Client: The target is a pyridoxamine 5'-phosphate oxidase family protein from Propioniciclava, possibly just one domain of it.

Target sequence: MIPGYFVTIDADECLRLLGEGTIGRVAWVSSRGLQVLPVSYTLVGDAVVFTVAEGTILGELSRPTKVAFEVDDLDTQTATGWSVLAQGETTPFAGDKEALKSLPWVPGHQDIPIAVELSFLAGRSVSAESD

Starting nanobody, numbered sequentially: QVQLQESGGGLVQAGGSLRLSCAASGTTISIARSGWYRQAPGKEREFVATILSTGFPLYADSVKGRFTISRDNAKNTVYLQMNSLKPEDTAVYYCAVLELTVSGEKYWGQGTQVTVSS

This is the structural model for those sequences.
Amino acid sequence: MIPGYFVTIDADECLRLLGEGTIGRVAWVSSRGLQVLPVSYTLVGDAVVFTVAEGTILGELSRPTKVAFEVDDLDTQTATGWSVLAQGETTPFAGDKEALKSLPWVPGHQDIPIAVELSFLAGRSVSAESD
Amino acid sequence: QVQLQESGGGLVQAGGSLRLSCAASGTTISIARSGWYRQAPGKEREFVATILSTGFPLYADSVKGRFTISRDNAKNTVYLQMNSLKPEDTAVYYCAVLELTVSGEKYWGQGTQVTVSS
Repeated sequence: MIPGYFVTIDADECLRLLGEGTIGRVAWVSSRGLQVLPVSYTLVGDAVVFTVAEGTILGELSRPTKVAFEVDDLDTQTATGWSVLAQGETTPFAGDKEALKSLPWVPGHQDIPIAVELSFLAGRSVSAESD
Repeated sequence: QVQLQESGGGLVQAGGSLRLSCAASGTTISIARSGWYRQAPGKEREFVATILSTGFPLYADSVKGRFTISRDNAKNTVYLQMNSLKPEDTAVYYCAVLELTVSGEKYWGQGTQVTVSS
């Protein structure tokens, strides 16, 4: 196994990586305890946007909720990659629906687009030992 | 058309302070992402600070605790307060504004020189 090290990723790079990602994990204190669930997302401006379905645990996020959002790309073969943690509060997405066309599965009638307005970003990378 | 007019650069002794201003016209900074970048001779342009459209500030580790980004929406102006300046902060500082619409673009100022003498 090649030795590696952690490097902090600055906010500009965190925003870029969030903009390239497609799947993340949303975490919040739900009515049924602490939840962490994967969602497909897109970055619209400074907001993480994904859809939730009414009647599911994710549906709770249609009301203003403090959340953490995590995206990563970790290669287990090389033990390298990066992770980004974002935090913010959910709000109904009011932007241009064209921005949401990359999201899977949602020509739907029941899915509600949710925006997380970011108020915190932190990231780190794991690199193999090299220059 | 969008124009960014930077001011406030100059020569300052190590440990001193400067306040940079970036007055924007042709775009509305209260709904944009605004920031400061810098480029020292022979180096790549690097991120310094950004203020999200929500008003939340983010900083590079090298300036955290010493620099403060802010904005005045009524004056459509973004600021960078630079305290405890070090010779390593010497660079041309650029204002940048990213419009957060589907067709939005990123705009750059022409830069203002900051020189910190030891």

Consultant: All structures and binding changes here are computational predictions, unconfirmed by measurement.

Client: What do p.Arg33Glu and p.Leu52Arg do to the nanobody?

Consultant: Predicted binding is weaker, with no reliable placement on the target. In the starting binder, CDR1's Arg33 forms a salt bridge with target Asp46, hydrogen-bonds to the Gly45 backbone and rests on Leu15. CDR2's Leu52 nestles against target Leu15, Asp46 and Leu118. Glutamate could repel Asp46, while arginine puts a charge beside two leucines; either might be responsible.

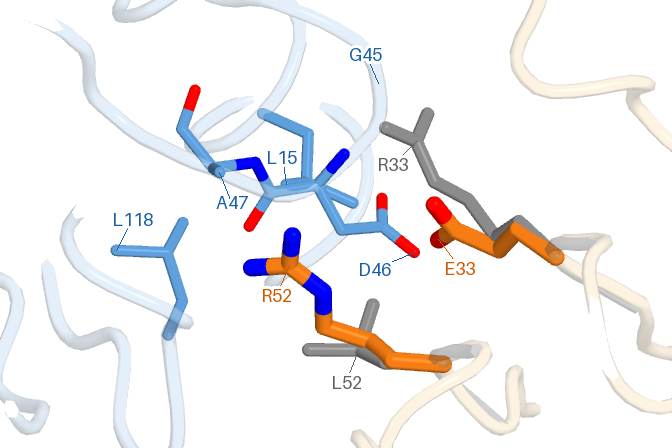
p.Arg33Glu and p.Leu52Arg overlaid on the earlier pose near Leu15 and Asp46, with old side chains gray, new ones orange and target residues blue. Here and below, any dashes link polar atoms that lie close in one sampled model; only those that persist from model to model count as bonds in the text.

Client: What about p.Ile31Thr with p.Phe56Leu?

Consultant: The pair is predicted to boost binding, so this becomes the working design. Binder position 31, in CDR1, makes no lasting contact with either side chain. In CDR2, Phe56 lay against target Ser119 alone, whereas Leu56 also reaches Leu118. That added nonpolar contact may explain the gain, though this step cannot separate the swaps.

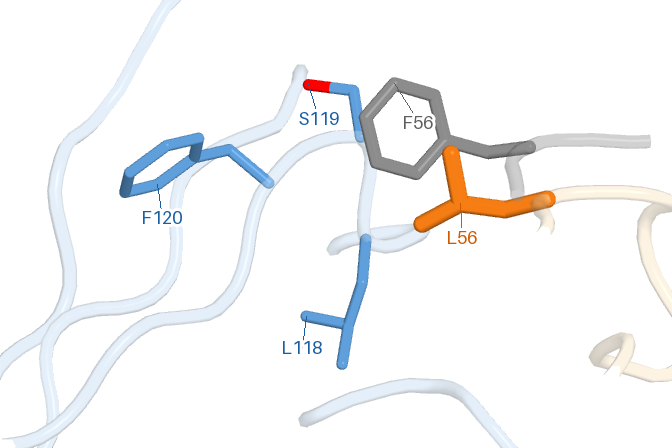
p.Phe56Leu beside target Leu118, Ser119 and Phe120.

Client: And p.Leu52Phe?

Consultant: It is expected to be a much weaker binder, and no dependable pose emerges. The working design's Leu52 sits against target Leu15 and Asp46. Phenylalanine is also hydrophobic, so the likely problem is fitting its large, flat ring there.

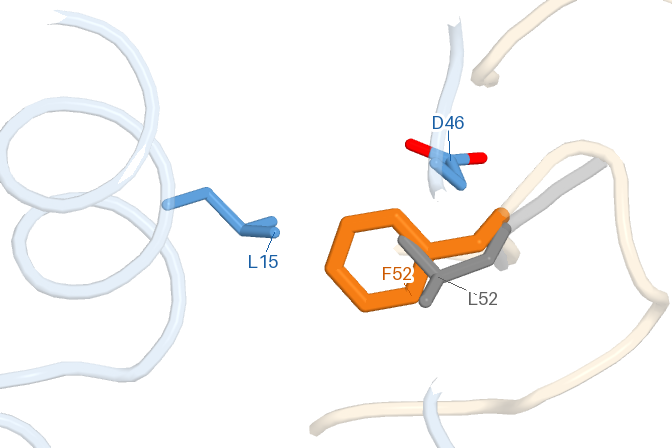
p.Leu52Phe overlaid on the earlier pose near target Leu15 and Asp46.

Client: What does p.Leu56Phe do, with Thr31 kept?

Consultant: It underperforms in silico. The restored ring touches target Ser119 but loses Leu118. This step isolates binder position 56 and supports leucine as a contributor to the earlier gain, probably because its branched tip fits the target's strand better.

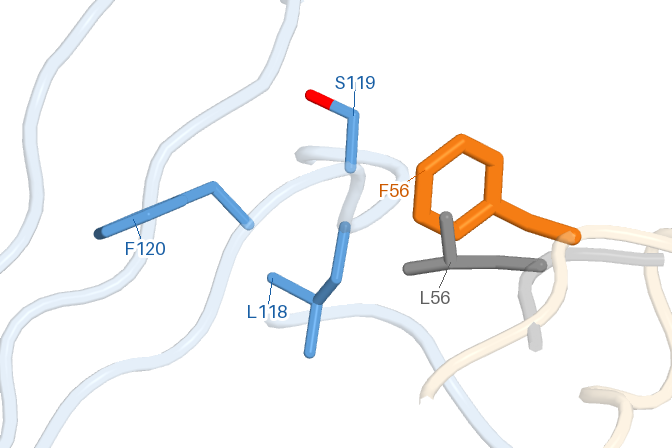
p.Leu56Phe beside target Leu118, Ser119 and Phe120.

Client: How do p.Arg33Gly and p.Thr54Val fare?

Consultant: Predicted binding is far weaker, and the complex is uncertain. Glycine removes the side chain that paired with target Asp46 and covered Leu15. Valine takes away the hydroxyl of CDR2's Thr54, which lay against target Glu117. The lost salt bridge is a plausible cause, but both swaps may matter.

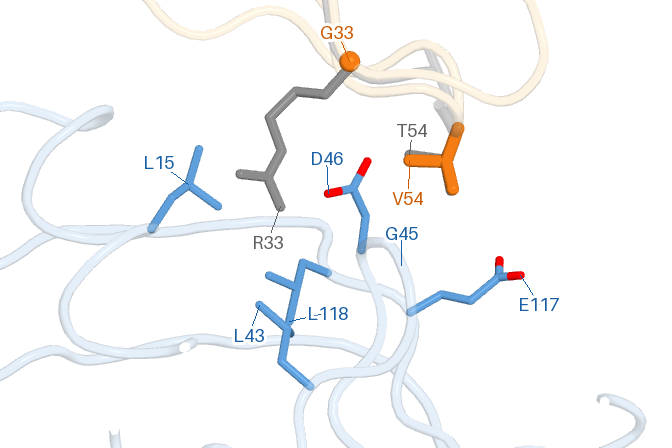
p.Arg33Gly and p.Thr54Val overlaid on the earlier pose near target Leu15, Asp46 and Glu117.

Client: What happens with p.Leu58Asn?

Consultant: The swap is computed to be strongly unfavorable, leaving no trustworthy pose. Leu58, in the binder's CDR2, spans target Ala11 on a helix and Leu121 on a strand. Asparagine is similar in size but polar, which suggests this patch needs a hydrophobic partner.

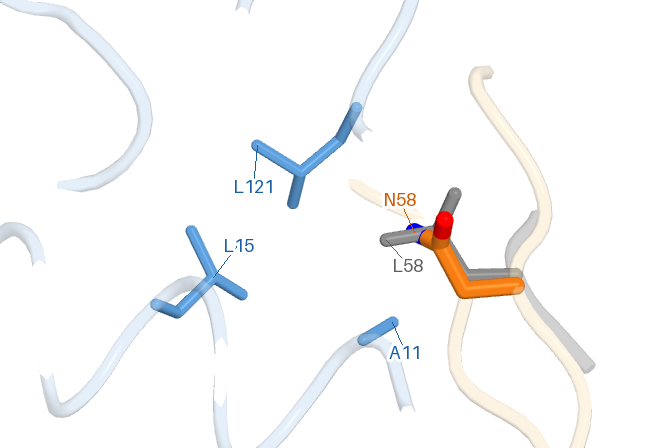
p.Leu58Asn near target Ala11, Leu15 and Leu121.

Client: And p.Arg33Leu together with p.Leu56Phe?

Consultant: They are predicted to diminish binding sharply, with no settled placement. Leucine at binder position 33 might still cover target Leu15, but it cannot form a salt bridge with Asp46. Phe56 alone cost less, so losing the arginine probably adds to the damage.

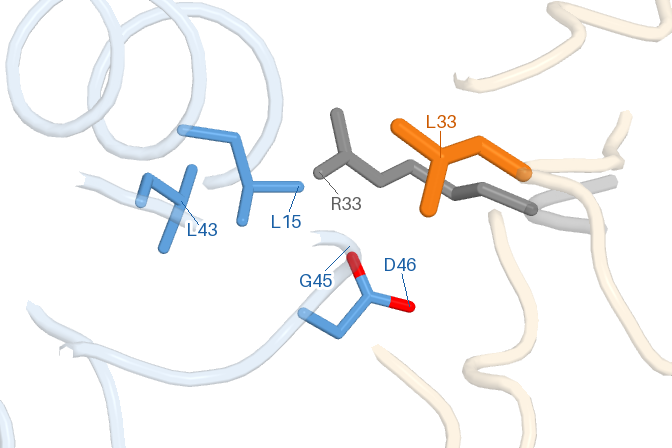
p.Arg33Leu overlaid on the earlier pose near target Leu15 and Asp46.

Client: What comes of p.Leu52Ile?

Consultant: Predicted binding is stronger, and Ile52 joins the working design. It touches target Leu15 and Asp46 just as leucine did, so the contacts don't explain the gain. Isoleucine branches closer to the backbone, which might steady this part of CDR2.

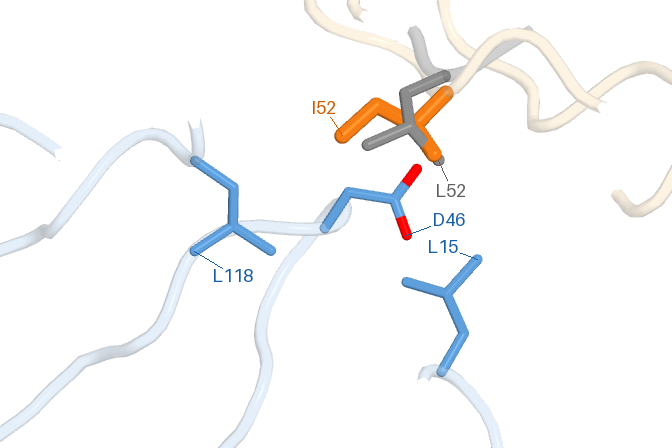
p.Leu52Ile near target Leu15, Asp46 and Leu118.

Client: How about p.Ile52Asn and p.Leu56Ile?

Consultant: This variant underperforms badly in silico and cannot be placed with confidence. Asparagine puts a polar group where binder Ile52 met target Leu15 and Asp46. Isoleucine reshapes the side chain lying on target Leu118 and Ser119. Either could spoil the packing.

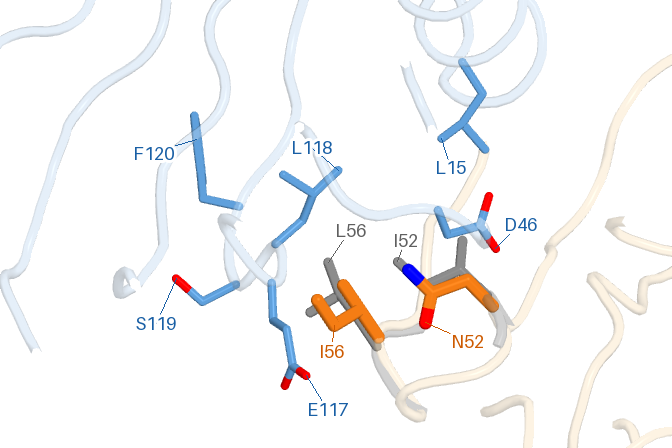
p.Ile52Asn and p.Leu56Ile overlaid on the earlier pose near target Leu15, Asp46, Leu118 and Ser119.

Client: What of p.Ile52Arg with p.Ser53Thr?

Consultant: Expect a far weaker binder, again without a reliable pose. Arginine could in principle pair with target Asp46, but it is much longer than Ile52 and ill suited to neighboring Leu15. Binder Ser53 hydrogen-bonds to Asp46 through both backbone and side chain, an arrangement that threonine's extra methyl might disturb. Their separate effects are unknown.

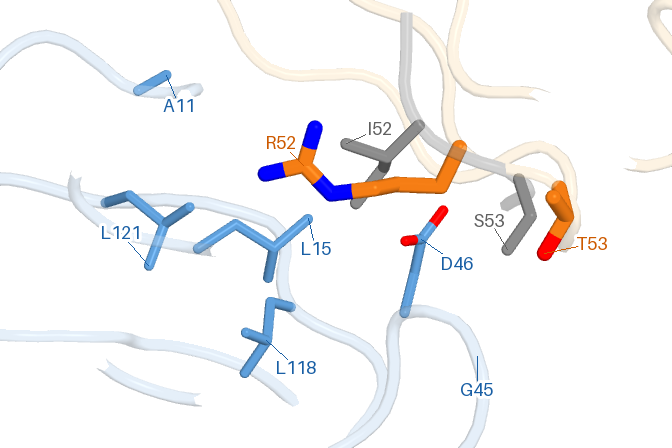
p.Ile52Arg and p.Ser53Thr near target Leu15, Asp46 and Leu118.

Client: And p.Glu99Asp, in CDR3?

Consultant: It is computed to be highly unfavorable, and the pose becomes uncertain. Binder Glu99 has no consistent contact with the target, so the contacts offer no explanation. The shorter side chain may alter the shape of CDR3, but that is conjecture.

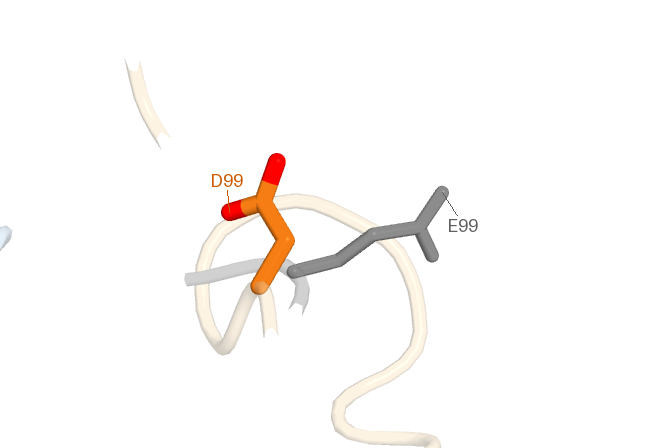
p.Glu99Asp overlaid on the earlier pose, with no target residue close enough to draw.

Client: What does p.Thr54Asn do?

Consultant: It outperforms the working design in silico and replaces it. Binder Thr54 only grazed target Leu118, whereas Asn54 hydrogen-bonds to that residue's backbone. Binder Ile52 now rests against Leu118 too. The amide seems to have the right reach to engage the strand.

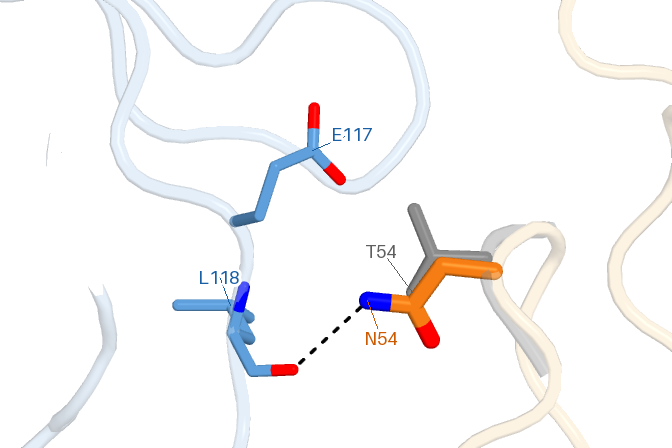
p.Thr54Asn beside target Glu117 and Leu118.

Client: How do p.Leu56Tyr and p.Leu58Ile turn out?

Consultant: Predicted binding is much weaker, with no convincing complex. Tyrosine puts a ring where binder Leu56 met target Leu118 and Ser119, and may share phenylalanine's poorer fit. Isoleucine stays hydrophobic but might not span target Ala11 and Leu121 as Leu58 does. Neither can be singled out.

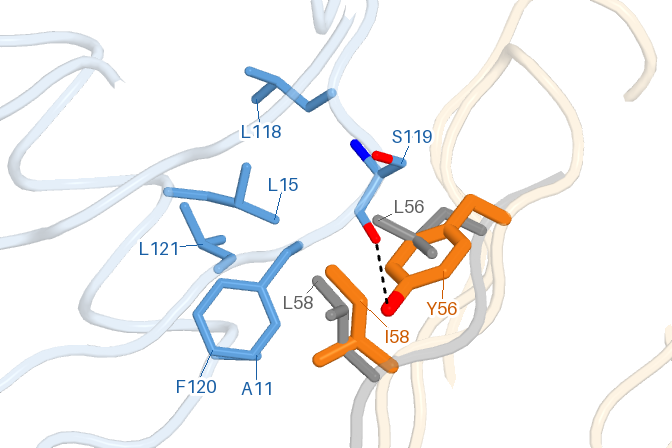
p.Leu56Tyr and p.Leu58Ile near target Ala11, Leu118, Ser119 and Leu121.

Client: What about p.Thr50Tyr and p.Leu100Pro?

Consultant: Together they are predicted to diminish binding greatly. In CDR2, Thr50 only brushed target Leu15, while Tyr50 leans on Asp12. Binder Leu58 gains Leu15, but framework Tyr37 stops packing against Asp12 and Ile52 loses Leu118. In CDR3, proline keeps little of Leu100's contact with target Gly45. The new ring may displace existing contacts, though proline could be just as costly.

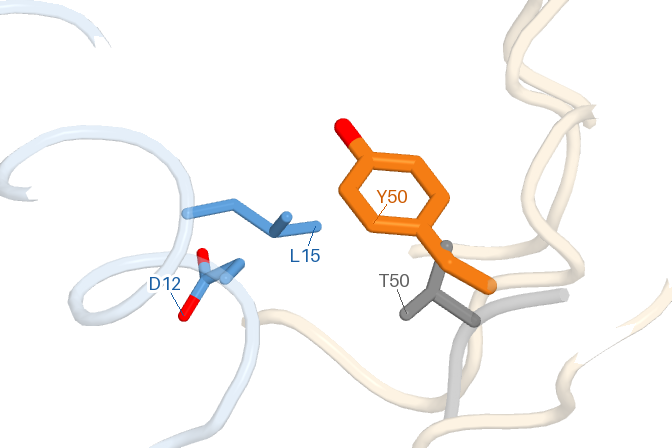
p.Thr50Tyr near target Asp12 and Leu15.

Client: And p.Asn54Gln with p.Leu56Phe?

Consultant: The combination is computed to be very unfavorable, and no firm pose is found. Glutamine keeps the amide but extends it by one carbon, possibly overshooting the backbone of target Leu118. Phe56 lost contact with that same residue earlier, so both swaps may loosen the hold on the strand.

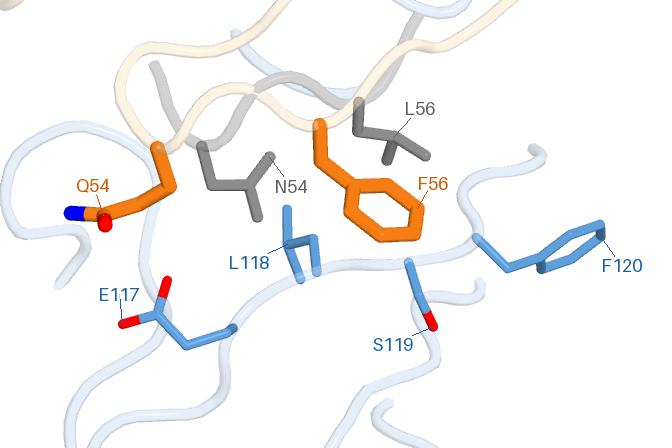
p.Asn54Gln and p.Leu56Phe near target Glu117, Leu118 and Ser119.

Client: How do p.Leu58Val and p.Leu100Ala compare?

Consultant: This is expected to be a considerably weaker binder. Val58 keeps target Ala11 but no longer reaches Leu121, and Ala100 scarcely meets target Gly45. Both side chains look too short, although their shares of the loss are unresolved.

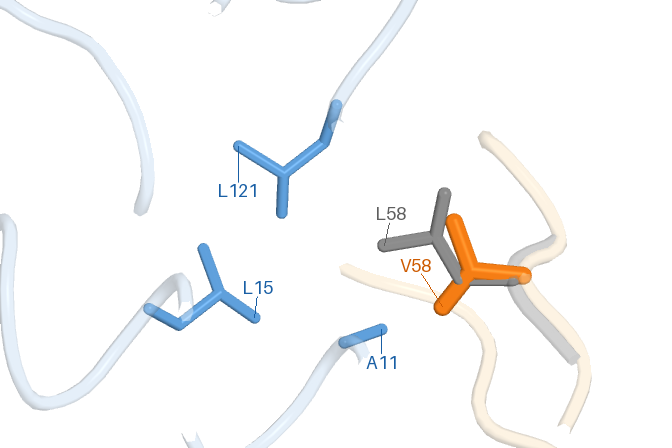
p.Leu58Val near target Ala11, Leu15 and Leu121.

Client: What follows from p.Gly104Asn?

Consultant: Predicted binding is essentially unchanged, and the working design keeps glycine. Neither residue makes a persistent target contact from this CDR3 position, which is consistent with the neutral result.

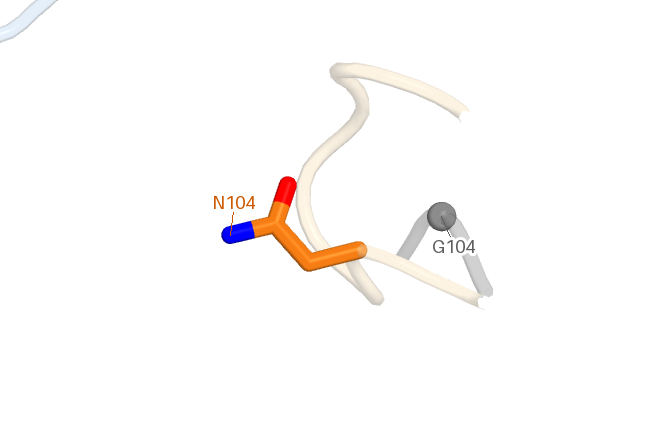
p.Gly104Asn, with no target residue close enough to draw.

Client: And p.Ile52His?

Consultant: It underperforms by a wide margin in silico and has no dependable pose. In the working design, Ile52 lies against target Asp46 and Leu118. Histidine brings a polar ring, and given the phenylalanine result, this site probably has trouble accommodating rings.

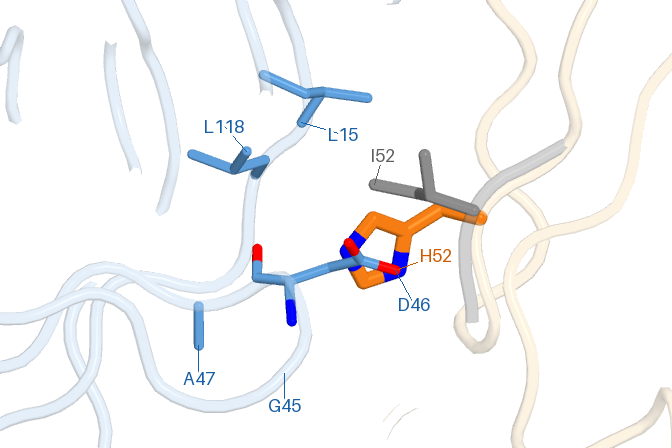
p.Ile52His overlaid on the earlier pose near target Leu15, Asp46 and Leu118.

Client: Which design is best overall?

Consultant: The one carrying p.Ile31Thr, p.Leu52Ile, p.Thr54Asn and p.Phe56Leu. Its predicted binding is far stronger than the starting nanobody's, and its interface is modelled with confidence.

Final sequence: QVQLQESGGGLVQAGGSLRLSCAASGTTISTARSGWYRQAPGKEREFVATIISNGLPLYADSVKGRFTISRDNAKNTVYLQMNSLKPEDTAVYYCAVLELTVSGEKYWGQGTQVTVSS

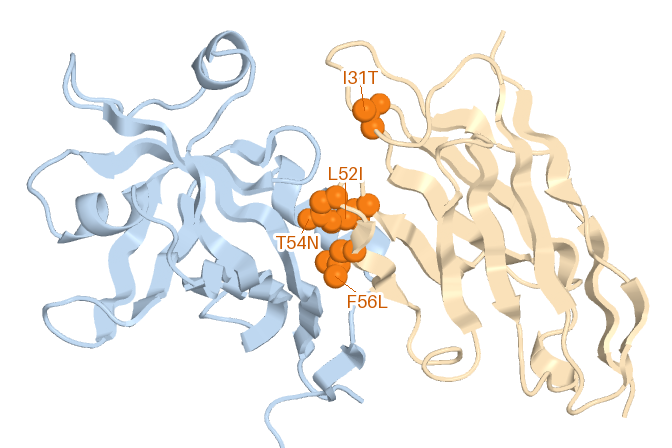
The whole final complex, with the target pale blue, the binder pale orange and side chains that differ from the start as orange spheres.

Client: So what does this target want from a binder?

Consultant: The predictions favor polar partners for target Asp46, surrounded by well-fitted aliphatic side chains. Binder Arg33 supplies the salt bridge and covers Leu15, while Ser53 adds hydrogen bonds. Both look worth keeping, though neither was changed alone.

Along the target's strand, they favor isoleucine at binder position 52 against Leu118, asparagine at 54 for the Leu118 backbone, leucine at 56 over Leu118 and Ser119, and leucine at 58 linking Leu121 with Ala11.

The framework contributes too: Tyr37 hydrogen-bonds to target Asp12, Phe47 lies across Asp10, Ala11 and Asp12, and Asp61 hydrogen-bonds to Thr8, although none of these was varied. In CDR3, Leu100 covers target Gly45.

The clearest things to avoid are rings at binder position 52, phenylalanine at 56, polar asparagine at 58, and aspartate at 99 despite its lack of target contact. Paired swaps also caution against removing Arg33 or shortening Leu58 and Leu100. At these packing sites, the predictions favor matching shape and reach over adding bulk.